User: The target is thymidylate kinase from Criibacterium.

Target sequence: MGKLYVIESGSDASGKKTQSGLLYKYLLESKQDVKKVEFPNYTSVSATFVKMYLNGEFGEKPEDVDPYVTSTFYALDRYATYKKELQQHYENGGIIIADRYTTSNIVYQAGKYQDVEQKTKFIDWLYDFEFNILHLPKPDLVIYLDVPFEISYELLKKRDEKDDLKAGTSKDIHEQDKAYLKKVYDNAKFVCEKFGWSKVDCTKDGKMLGIDEIHKKILNLMIVK

Starting minibinder: GSEEFRRARRLVRRFVRRANDGESFSDFIERLNLRIRARFSGNPKLREWFRKVKNHLFERGSVDDISDDELDDMLDRLLDEVL

Backbone model:
């Protein structure tokens, strides 16, 4: 019986890759038996249906596929990856650091529901499906890296403006992207609070904290004693 | 036409080059899909090309250390397969 630490966020500006890497290195240097994994496992056949979905093979728009159906693709990728690559390690007391997990199904697929009752029913089903039916390990800690939307969107926008705006990207596409990203962020924050995920504030006074500073915050969540 | 393909190629190339070092591959794929998918929705050949590009990236599993020559070769070969 091991430990599972999940790193999640509601934005792509959070530095999840950097922080999961620093945590992995820290645990290795601490002589822990640790594996790092990222979901979806795109280089594996386990992600075949996820890749078909992302390629539009079941419909061109995200809403063309029911969130229950889409969530099974991601859940089976996790199941197959766990059974093939992680189960023995975890059962022998190993630590798993996961960049995304069931938590991402909750953030992205549940976010497609506006009605709170429908959203709750979906989340309850998903939790039962992945943890009770598929027997995936429950996270010991879900670390949520929070970068306020205004800051994360400005960072993304600055990155894109250097080249994408020169390519003649229309204003309507930018407004649609912002609306979608805001919706994802708001749902992630709602879910973080509802399920009591361990939030790491990645900013102070409107600016991103340093990489090492965020890393120390993560360590404080894990090793309080 | 031809200009539409050049714009699409240029856009995807820049998007891959601008992948954030702190951005996981999953976050990169999500952002790429969000930004590009709707832009090609009206052109079947561009959709096919973008699907081929995504499948190549899936197999690679990362955009770290991709050279300009490797990226340009990939984008152009996959475009030739569609055209």
């Amino acid at each position: 019986m091991g430990k599972l630490y999940v790193i999640e966020s509601g934005s792509d500006a959070s530095g999840k890759k950097t922080q999961s890497g620093l945590l992995y290195k820290y645990l290795l240097e601490s002589k822990q038996d640790v594996k790092k994994v990222e979901f979806p496992n795109y280089t594996s056949v386990s992600a075949t249906f996820v890749k078909m979905y992302l390629n539009g093979e079941f419909g061109e728009k995200p809403e063309d596929v029911d969130p229950y159906v889409t969530s099974t693709f991601y859940a089976l990728d996790r199941y197959a990856t766990y059974k093939k690559e992680l189960q023995q390690h975890y059962e022998n007391g190993g630590i798993i650091i996961a960049d995304r997990y069931t938590t991402s199904n909750i953030v992205y697929q549940a976010g497609k529901y506006q009605d709170v009752e429908q959203k709750t029913k979906f989340i309850d089903w998903l939790y039962d499906f992945e943890f009770n039916i598929l027997h995936l390990p429950k996270p010991d800690l879900v670390i949520y890296l929070d970068v306020p939307f205004e800051i994360s969107y400005e960072l993304l926008k600055k990155r894109d403006e250097k080249d994408d705006l020169k390519a003649g990207t229309s204003k309507d596409i930018h407004e649609q992207d912002k609306a979608y990203l805001k919706k994802v962020y708001d749902n992630a924050k709602f879910v973080c609070e509802k399920f009591g995920w361990s939030k790491v504030d990645c900013t102070k006074d409107g600016k991103m904290l340093g990489i090492d500073e965020i890393h120390k915050k993560i360590l404080n969540l894990m090793i309080v004693k | 036409g031809s200009e539409e393909f050049r714009r699409a190629r240029r856009l995807v190339r820049r998007f891959v080059r601008r992948a954030n070092d702190g951005e996981s591959f999953s976050d990169f794929i999500e952002r790429l899909n969000l930004r590009i998918r709707a832009r090609f929705s009206g052109n079947p050949k561009l959709r096919e090309w973008f699907r081929k590009v995504k499948n190549h990236l899936f197999e690679r599993g990362s955009v770290d250390d991709i050279s300009d020559d490797e990226l340009d070769d990939m984008l152009d070969r996959l475009l030739d397969e569609v055209l």

Advisor: The structures and binding outcomes discussed here are all computer predictions, not measurements.

User: What does I29L+F40L do to the binder? I29, in helix 2, rests against target Y42, while F40, in a loop, has no steady target contact.

Advisor: It brings a large predicted loss. L29 still meets target Y42 and L40 stays off the target, so the contacts do not explain the drop. Either edit might disturb the binder's own packing.

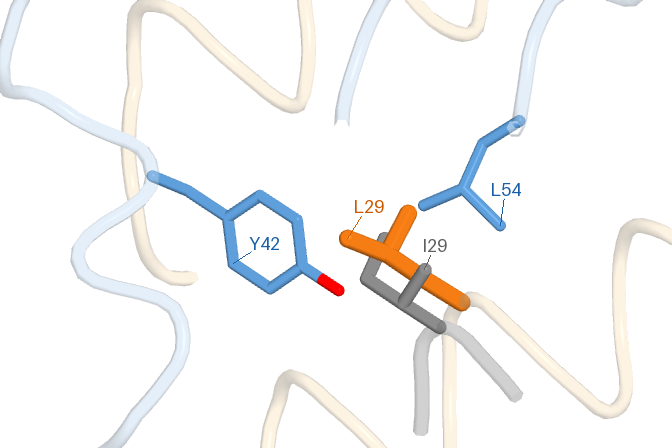
Binder edit I29L near target Y42 and L54, with the old side chain gray, the new one orange and target residues blue. These views use one predicted model apiece and draw its polar contacts as dashes; a bond that most other predictions lack is treated as absent in the text.

User: How about S26Q+L34H, both in helix 2? S26 hydrogen-bonds to target E38 and F39 and touches R100. L34 lies against target D177, Y180 and L181.

Advisor: The prediction is essentially unchanged, so the starting design stays. Q26 reaches target P40, Y42 and R100, hydrogen-bonding to Y42 and Y74. H34 leaves target L181 but hydrogen-bonds to D177. The new contacts may simply balance those given up.

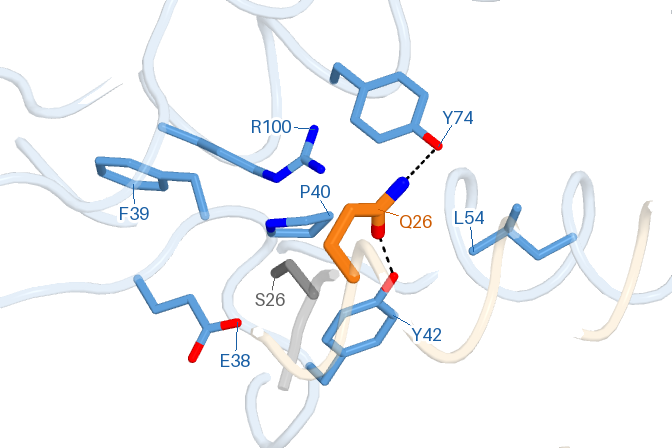
Binder edit S26Q with target E38, F39, P40, Y42, Y74 and R100.

User: And D21W+R39M? Loop residue D21 has no lasting target contact, and R39, in helix 2, only grazes target A167, G168, T169 and I173.

Advisor: This variant is predicted to destabilize the complex. W21 lies against target R159 and makes a backbone hydrogen bond to it, while M39 just brushes I173. The added contact evidently does not make up for the cost, perhaps a less favorable loop shape or the removal of charges.

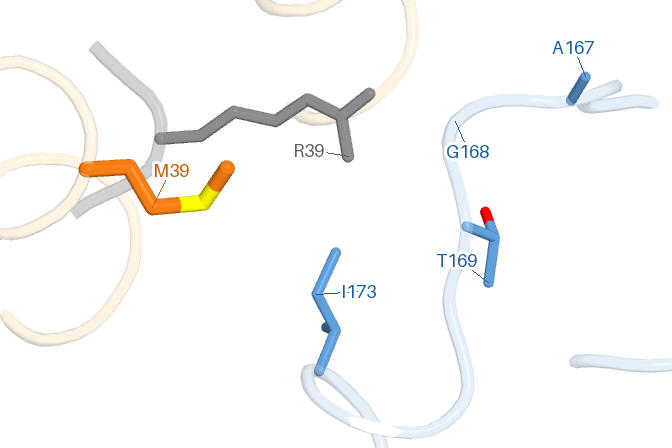
Binder edit R39M with target A167, G168, T169 and I173.

User: What happens with N33Y+F58I? N33, in helix 2, hydrogen-bonds to the backbone of target L54. F58, in helix 3, sits against target Y42, K51 and L54.

Advisor: The predicted loss is large. Y33 loses the hydrogen bond and only skims the target, and I58 retains just target K51. This patch probably suits a compact polar group and a broad aromatic ring, though the two effects cannot be separated.

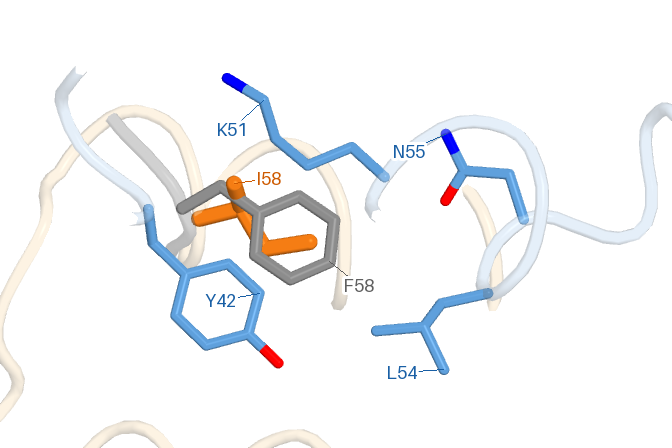
Binder edit F58I with target Y42, K51, L54 and N55.

User: What about I29L+K54L? Binder I29 touches target Y42. Binder K54, in helix 3, hydrogen-bonds to the backbone of target L54 and touches target N55.

Advisor: The complex is predicted to be strongly destabilized. The leucines still meet target Y42 and N55, but the hydrogen bond is gone and the binder shifts. Leucine cannot replace lysine as a side-chain donor, which may matter. I29L is also suspect, being shared with an earlier large loss.

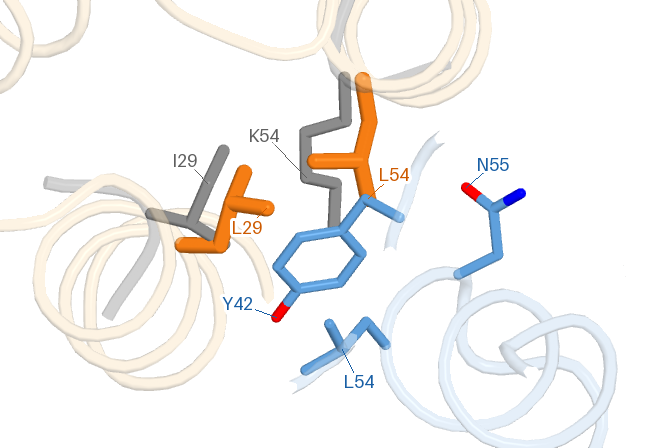
Binder edits K54L and I29L with target Y42, L54 and N55.

User: How does D21N+E30I fare? Binder D21 has no steady partner, and E30, in helix 2, hydrogen-bonds to target Y180.

Advisor: It gives a predicted loss. N21 remains unengaged, and I30 makes only glancing contact with target Y108. Losing the carboxylate that accepts a hydrogen bond from target Y180 is a plausible cause, although D21N may contribute.

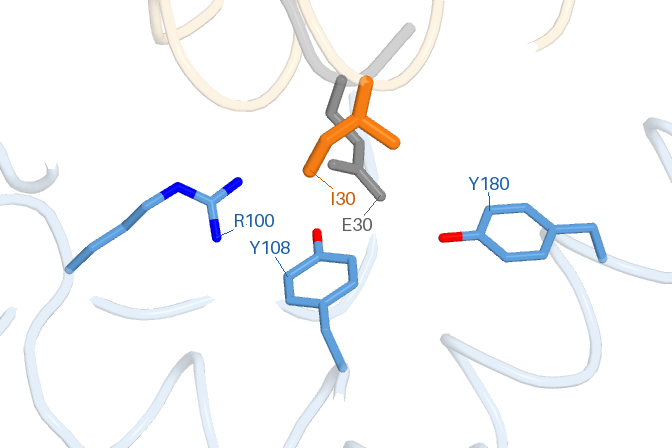
Binder edit E30I with target R100, Y108 and Y180.

User: What about E23D+R31V? Loop residue E23 sits near the like charge of target D12. R31, in helix 2, forms salt bridges with target D12 and D160 and touches L156.

Advisor: The result is a predicted loss. Both D23 and V31 lie against target D12, and the arginine's salt bridges disappear. That likely leaves acidic groups crowded together with less positive charge to offset them.

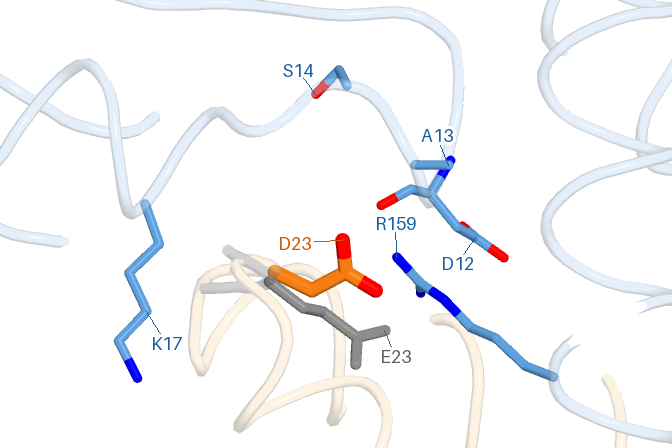
Binder edit E23D with target D12, A13, S14, K17 and R159.

User: And L11G+R18F, in helix 1? L11 hardly reaches target D164. R18 lies along target R159 and pairs with D163.

Advisor: These edits are predicted to destabilize the complex. G11 and F18 make only faint target contacts, and the salt bridge from position 18 goes. Glycine may also loosen the helix, so either edit could be responsible.

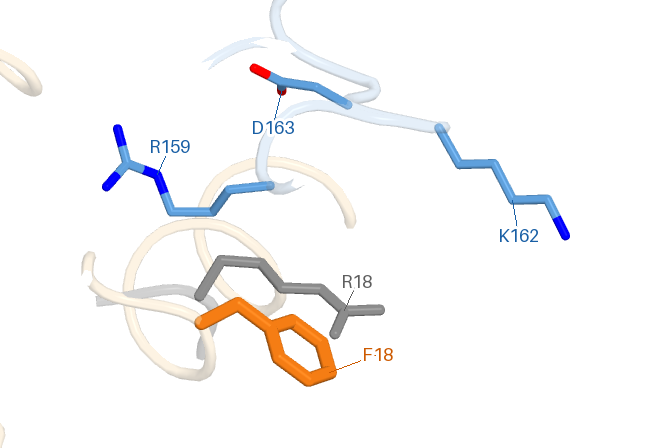
Binder edit R18F with target R159, K162 and D163.

User: What does R51F+E59Q do in helix 3? Binder R51 rests on target N55, and E59 scarcely touches target T43.

Advisor: There is a large predicted loss. F51 meets target N55 and E57, while Q59 stays marginal. The binder shifts, and its F25 and S26 lose backbone hydrogen bonds to target E38. An aromatic ring may suit the polar surface around target N55 less well than arginine does.

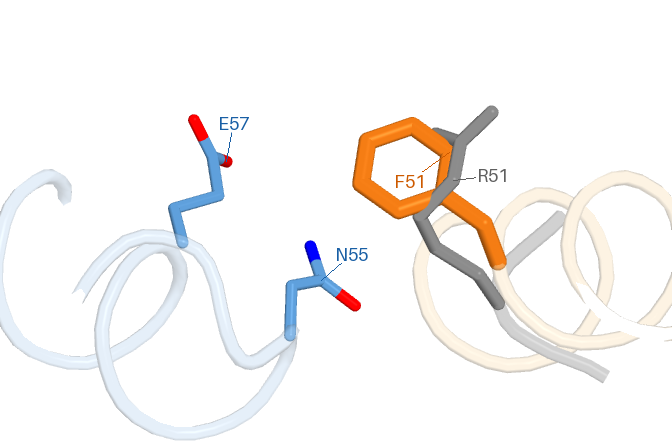
Binder edit R51F with target N55 and E57.

User: How about L34H+A38L, in helix 2? L34 contacts target D177, Y180 and L181, and A38 has no steady target contact.

Advisor: This is a predicted gain and becomes the best design so far, so both edits carry forward. H34 lies against target Y180, and L38 reaches I173, Q176 and D177. Leucine probably covers a surface that alanine is too short to reach. The earlier neutral result with L34H points toward A38L, but neither edit is tested alone.

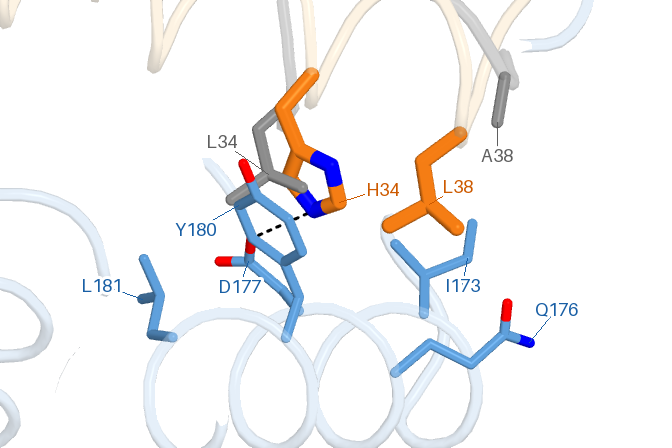
Binder edits L34H and A38L with target I173, Q176, D177, Y180 and L181.

User: From that design, what does R51K+K54H do? Binder R51 now touches target N55 and hydrogen-bonds to its backbone. Binder K54 hydrogen-bonds to the backbone of target L54.

Advisor: It produces a large predicted loss. No reliable binding arrangement emerges, so new contacts cannot be described. Lysine keeps the charge at position 51 but lacks arginine's flat, hydrogen-bonding tip, and histidine at 54 is shorter than lysine. Both could impair the hold on the target backbone.

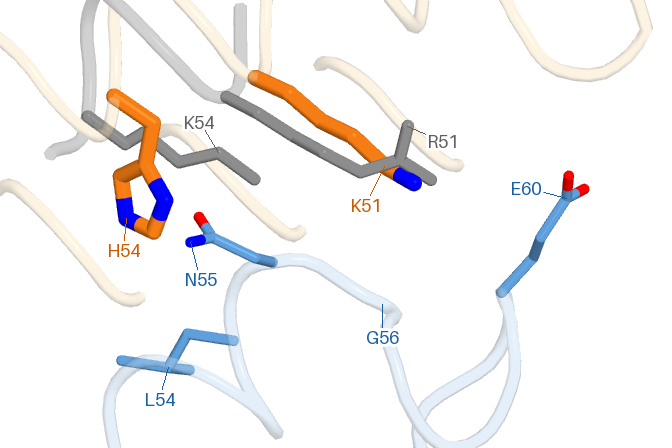
Binder edits K54H and R51K with target L54, N55, G56 and E60.

User: And R35E+K54H? R35, in helix 2, forms salt bridges with target D164 and D177, while binder K54 bonds to the backbone of target L54.

Advisor: The variant is predicted to destabilize the complex greatly. E35 puts a negative charge beside target D177, and H54 hydrogen-bonds to target N55 instead of L54. Repulsion and the lost backbone bond are both plausible causes.

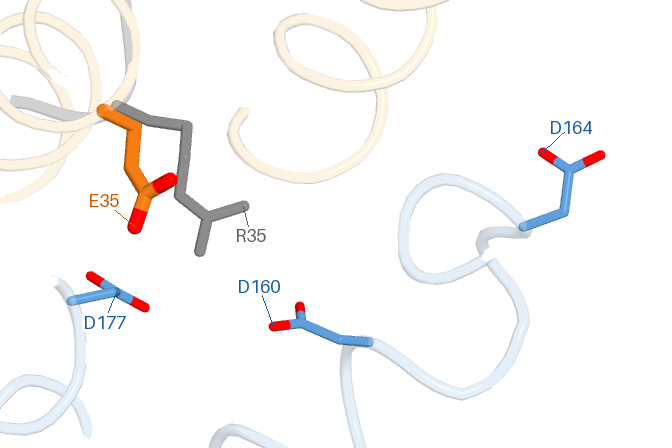
Binder edit R35E with target D160, D164 and D177.

User: What about F25L+E59D? F25, in helix 2, touches target Y42 and makes a backbone hydrogen bond to E38. Binder E59 only brushes target T43.

Advisor: The pair is predicted to stabilize the complex, and both edits join the best design so far. L25 keeps the contact with target Y42, and D59 stays peripheral. Binder residues 25 and 26 release target E38, S26 now hydrogen-bonds to Y42, and binder E23 pairs with target R159. The smaller leucine may let this end of the helix settle differently, though E59D could share the credit.

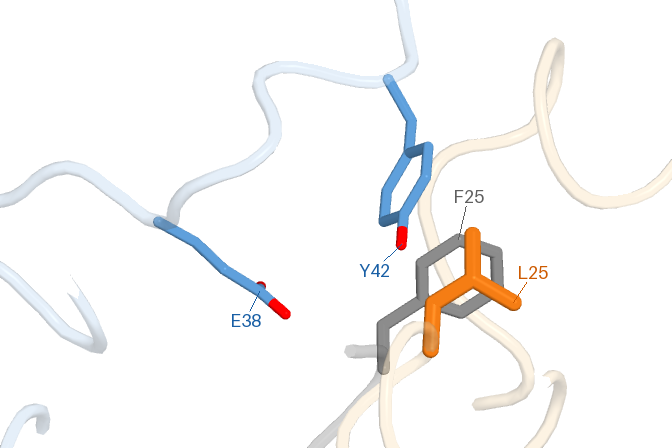
Binder edit F25L with target E38 and Y42.

User: On that background, how does S24D+S26W fare? Loop residue S24 grazes target K16, K17 and E38. S26 hydrogen-bonds to target Y42 and touches R100.

Advisor: There is no appreciable predicted change, and neither edit is kept. D24 pairs with target K16 and R100 but sits near acidic E38 and D99. W26 spreads over target P40, Y74, R100, S104 and Y108. Meanwhile, binder D27 loses its salt bridge to target K16, and R31 its bridge to D160, so the changes may cancel.

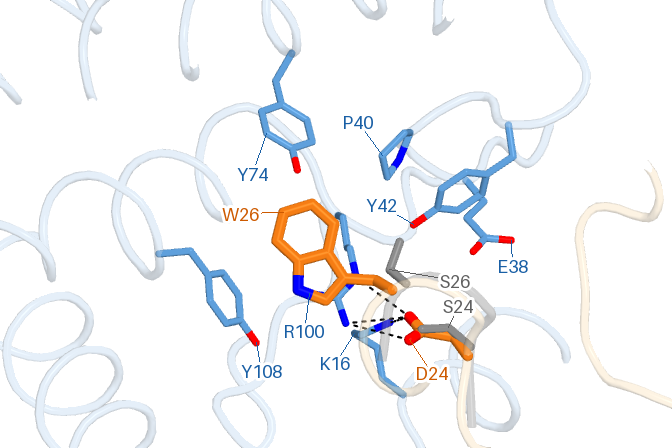
Binder edits S26W and S24D with target K16, E38, P40, Y42, Y74, R100 and Y108.

User: What about D21A+S26W? Binder D21 has no steady target contact, and S26 meets target Y42 and R100.

Advisor: This comes out as a predicted loss. A21 stays unengaged. W26 again covers a broad patch, but there is no hydrogen bond to target Y42, and binder D27 loses target K16. Without D24, nothing may compensate for that salt bridge. Every variant replacing D21 also loses, hinting at a role in the binder's loop.

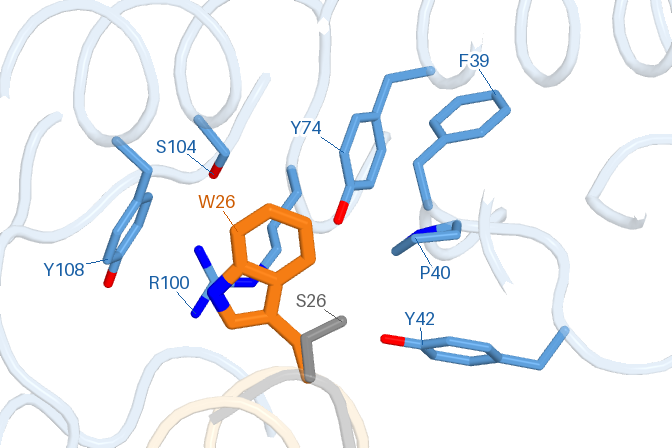
Binder edit S26W with target F39, P40, Y42, Y74, R100, S104 and Y108.

User: And S26W+E30I? S26 hydrogen-bonds to target Y42, and E30 to target Y180.

Advisor: The complex is predicted to be destabilized. W26 contacts target P40, Y74, R100 and Y108, and I30 rests on Y180. Both hydrogen bonds vanish, as do the salt bridges from binder E23 to target R159 and binder D27 to target K16. The added nonpolar contact apparently cannot replace these polar ones.

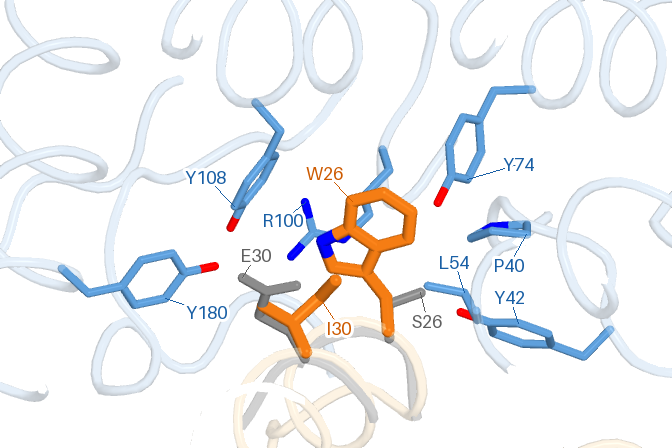
Binder edits S26W and E30I with target P40, Y42, Y74, R100, Y108 and Y180.

User: What does R51Y+N55H do in helix 3? Binder R51 touches target N55, and the binder's own N55 hydrogen-bonds to that same residue.

Advisor: A large loss is predicted. Y51 touches target N55 and hydrogen-bonds to E57, but H55 scarcely reaches target N55, and binder E23 loses its pairing with target R159. As before, this polar patch seems to favor arginine, though the lost asparagine bond may matter too.

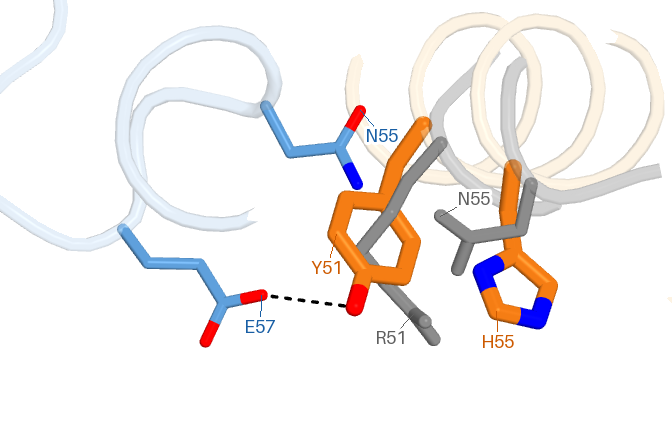
Binder edits R51Y and N55H with target N55 and E57.

User: Which design is best overall, and what does this target want from a binder?

Advisor: The best carries F25L+L34H+A38L+E59D, a predicted gain over the start with a confidently modelled interface.

Final sequence: GSEEFRRARRLVRRFVRRANDGESLSDFIERLNHRIRLRFSGNPKLREWFRKVKNHLFDRGSVDDISDDELDDMLDRLLDEVL

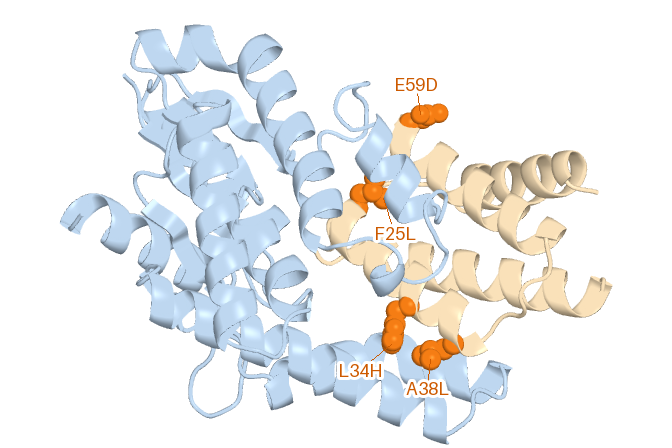
The whole final complex, with the target pale blue, the binder pale orange and side chains that differ from the start as orange spheres.

Because the edits come in pairs, preferences at single positions remain inferences. Along binder helix 2, the predictions favor leucine at 25 against target Y42, and histidine at 34 with leucine at 38 against the target helix bearing I173, D177 and Y180. Between these, they favor keeping I29 for packing and polar side chains for specific partners: D27 for target K16 and R100, E30 for Y180, and N33 for the L54 backbone. Binder R31 and R35 supply positive charge opposite target D12, D160 and D164. Serine suffices at 26, where larger residues add contact without a predicted gain.

In helix 3, the predictions favor R51, K54 and N55 facing target L54 and N55, with aromatic F58 against target Y42, K51 and L54. Every variant altering one of these four gives a large predicted loss. The predictions also favor retaining binder R18 and D21, and they argue against placing negative charge at 35, removing hydrogen bonds to the target backbone, or trading polar partners for bulk alone.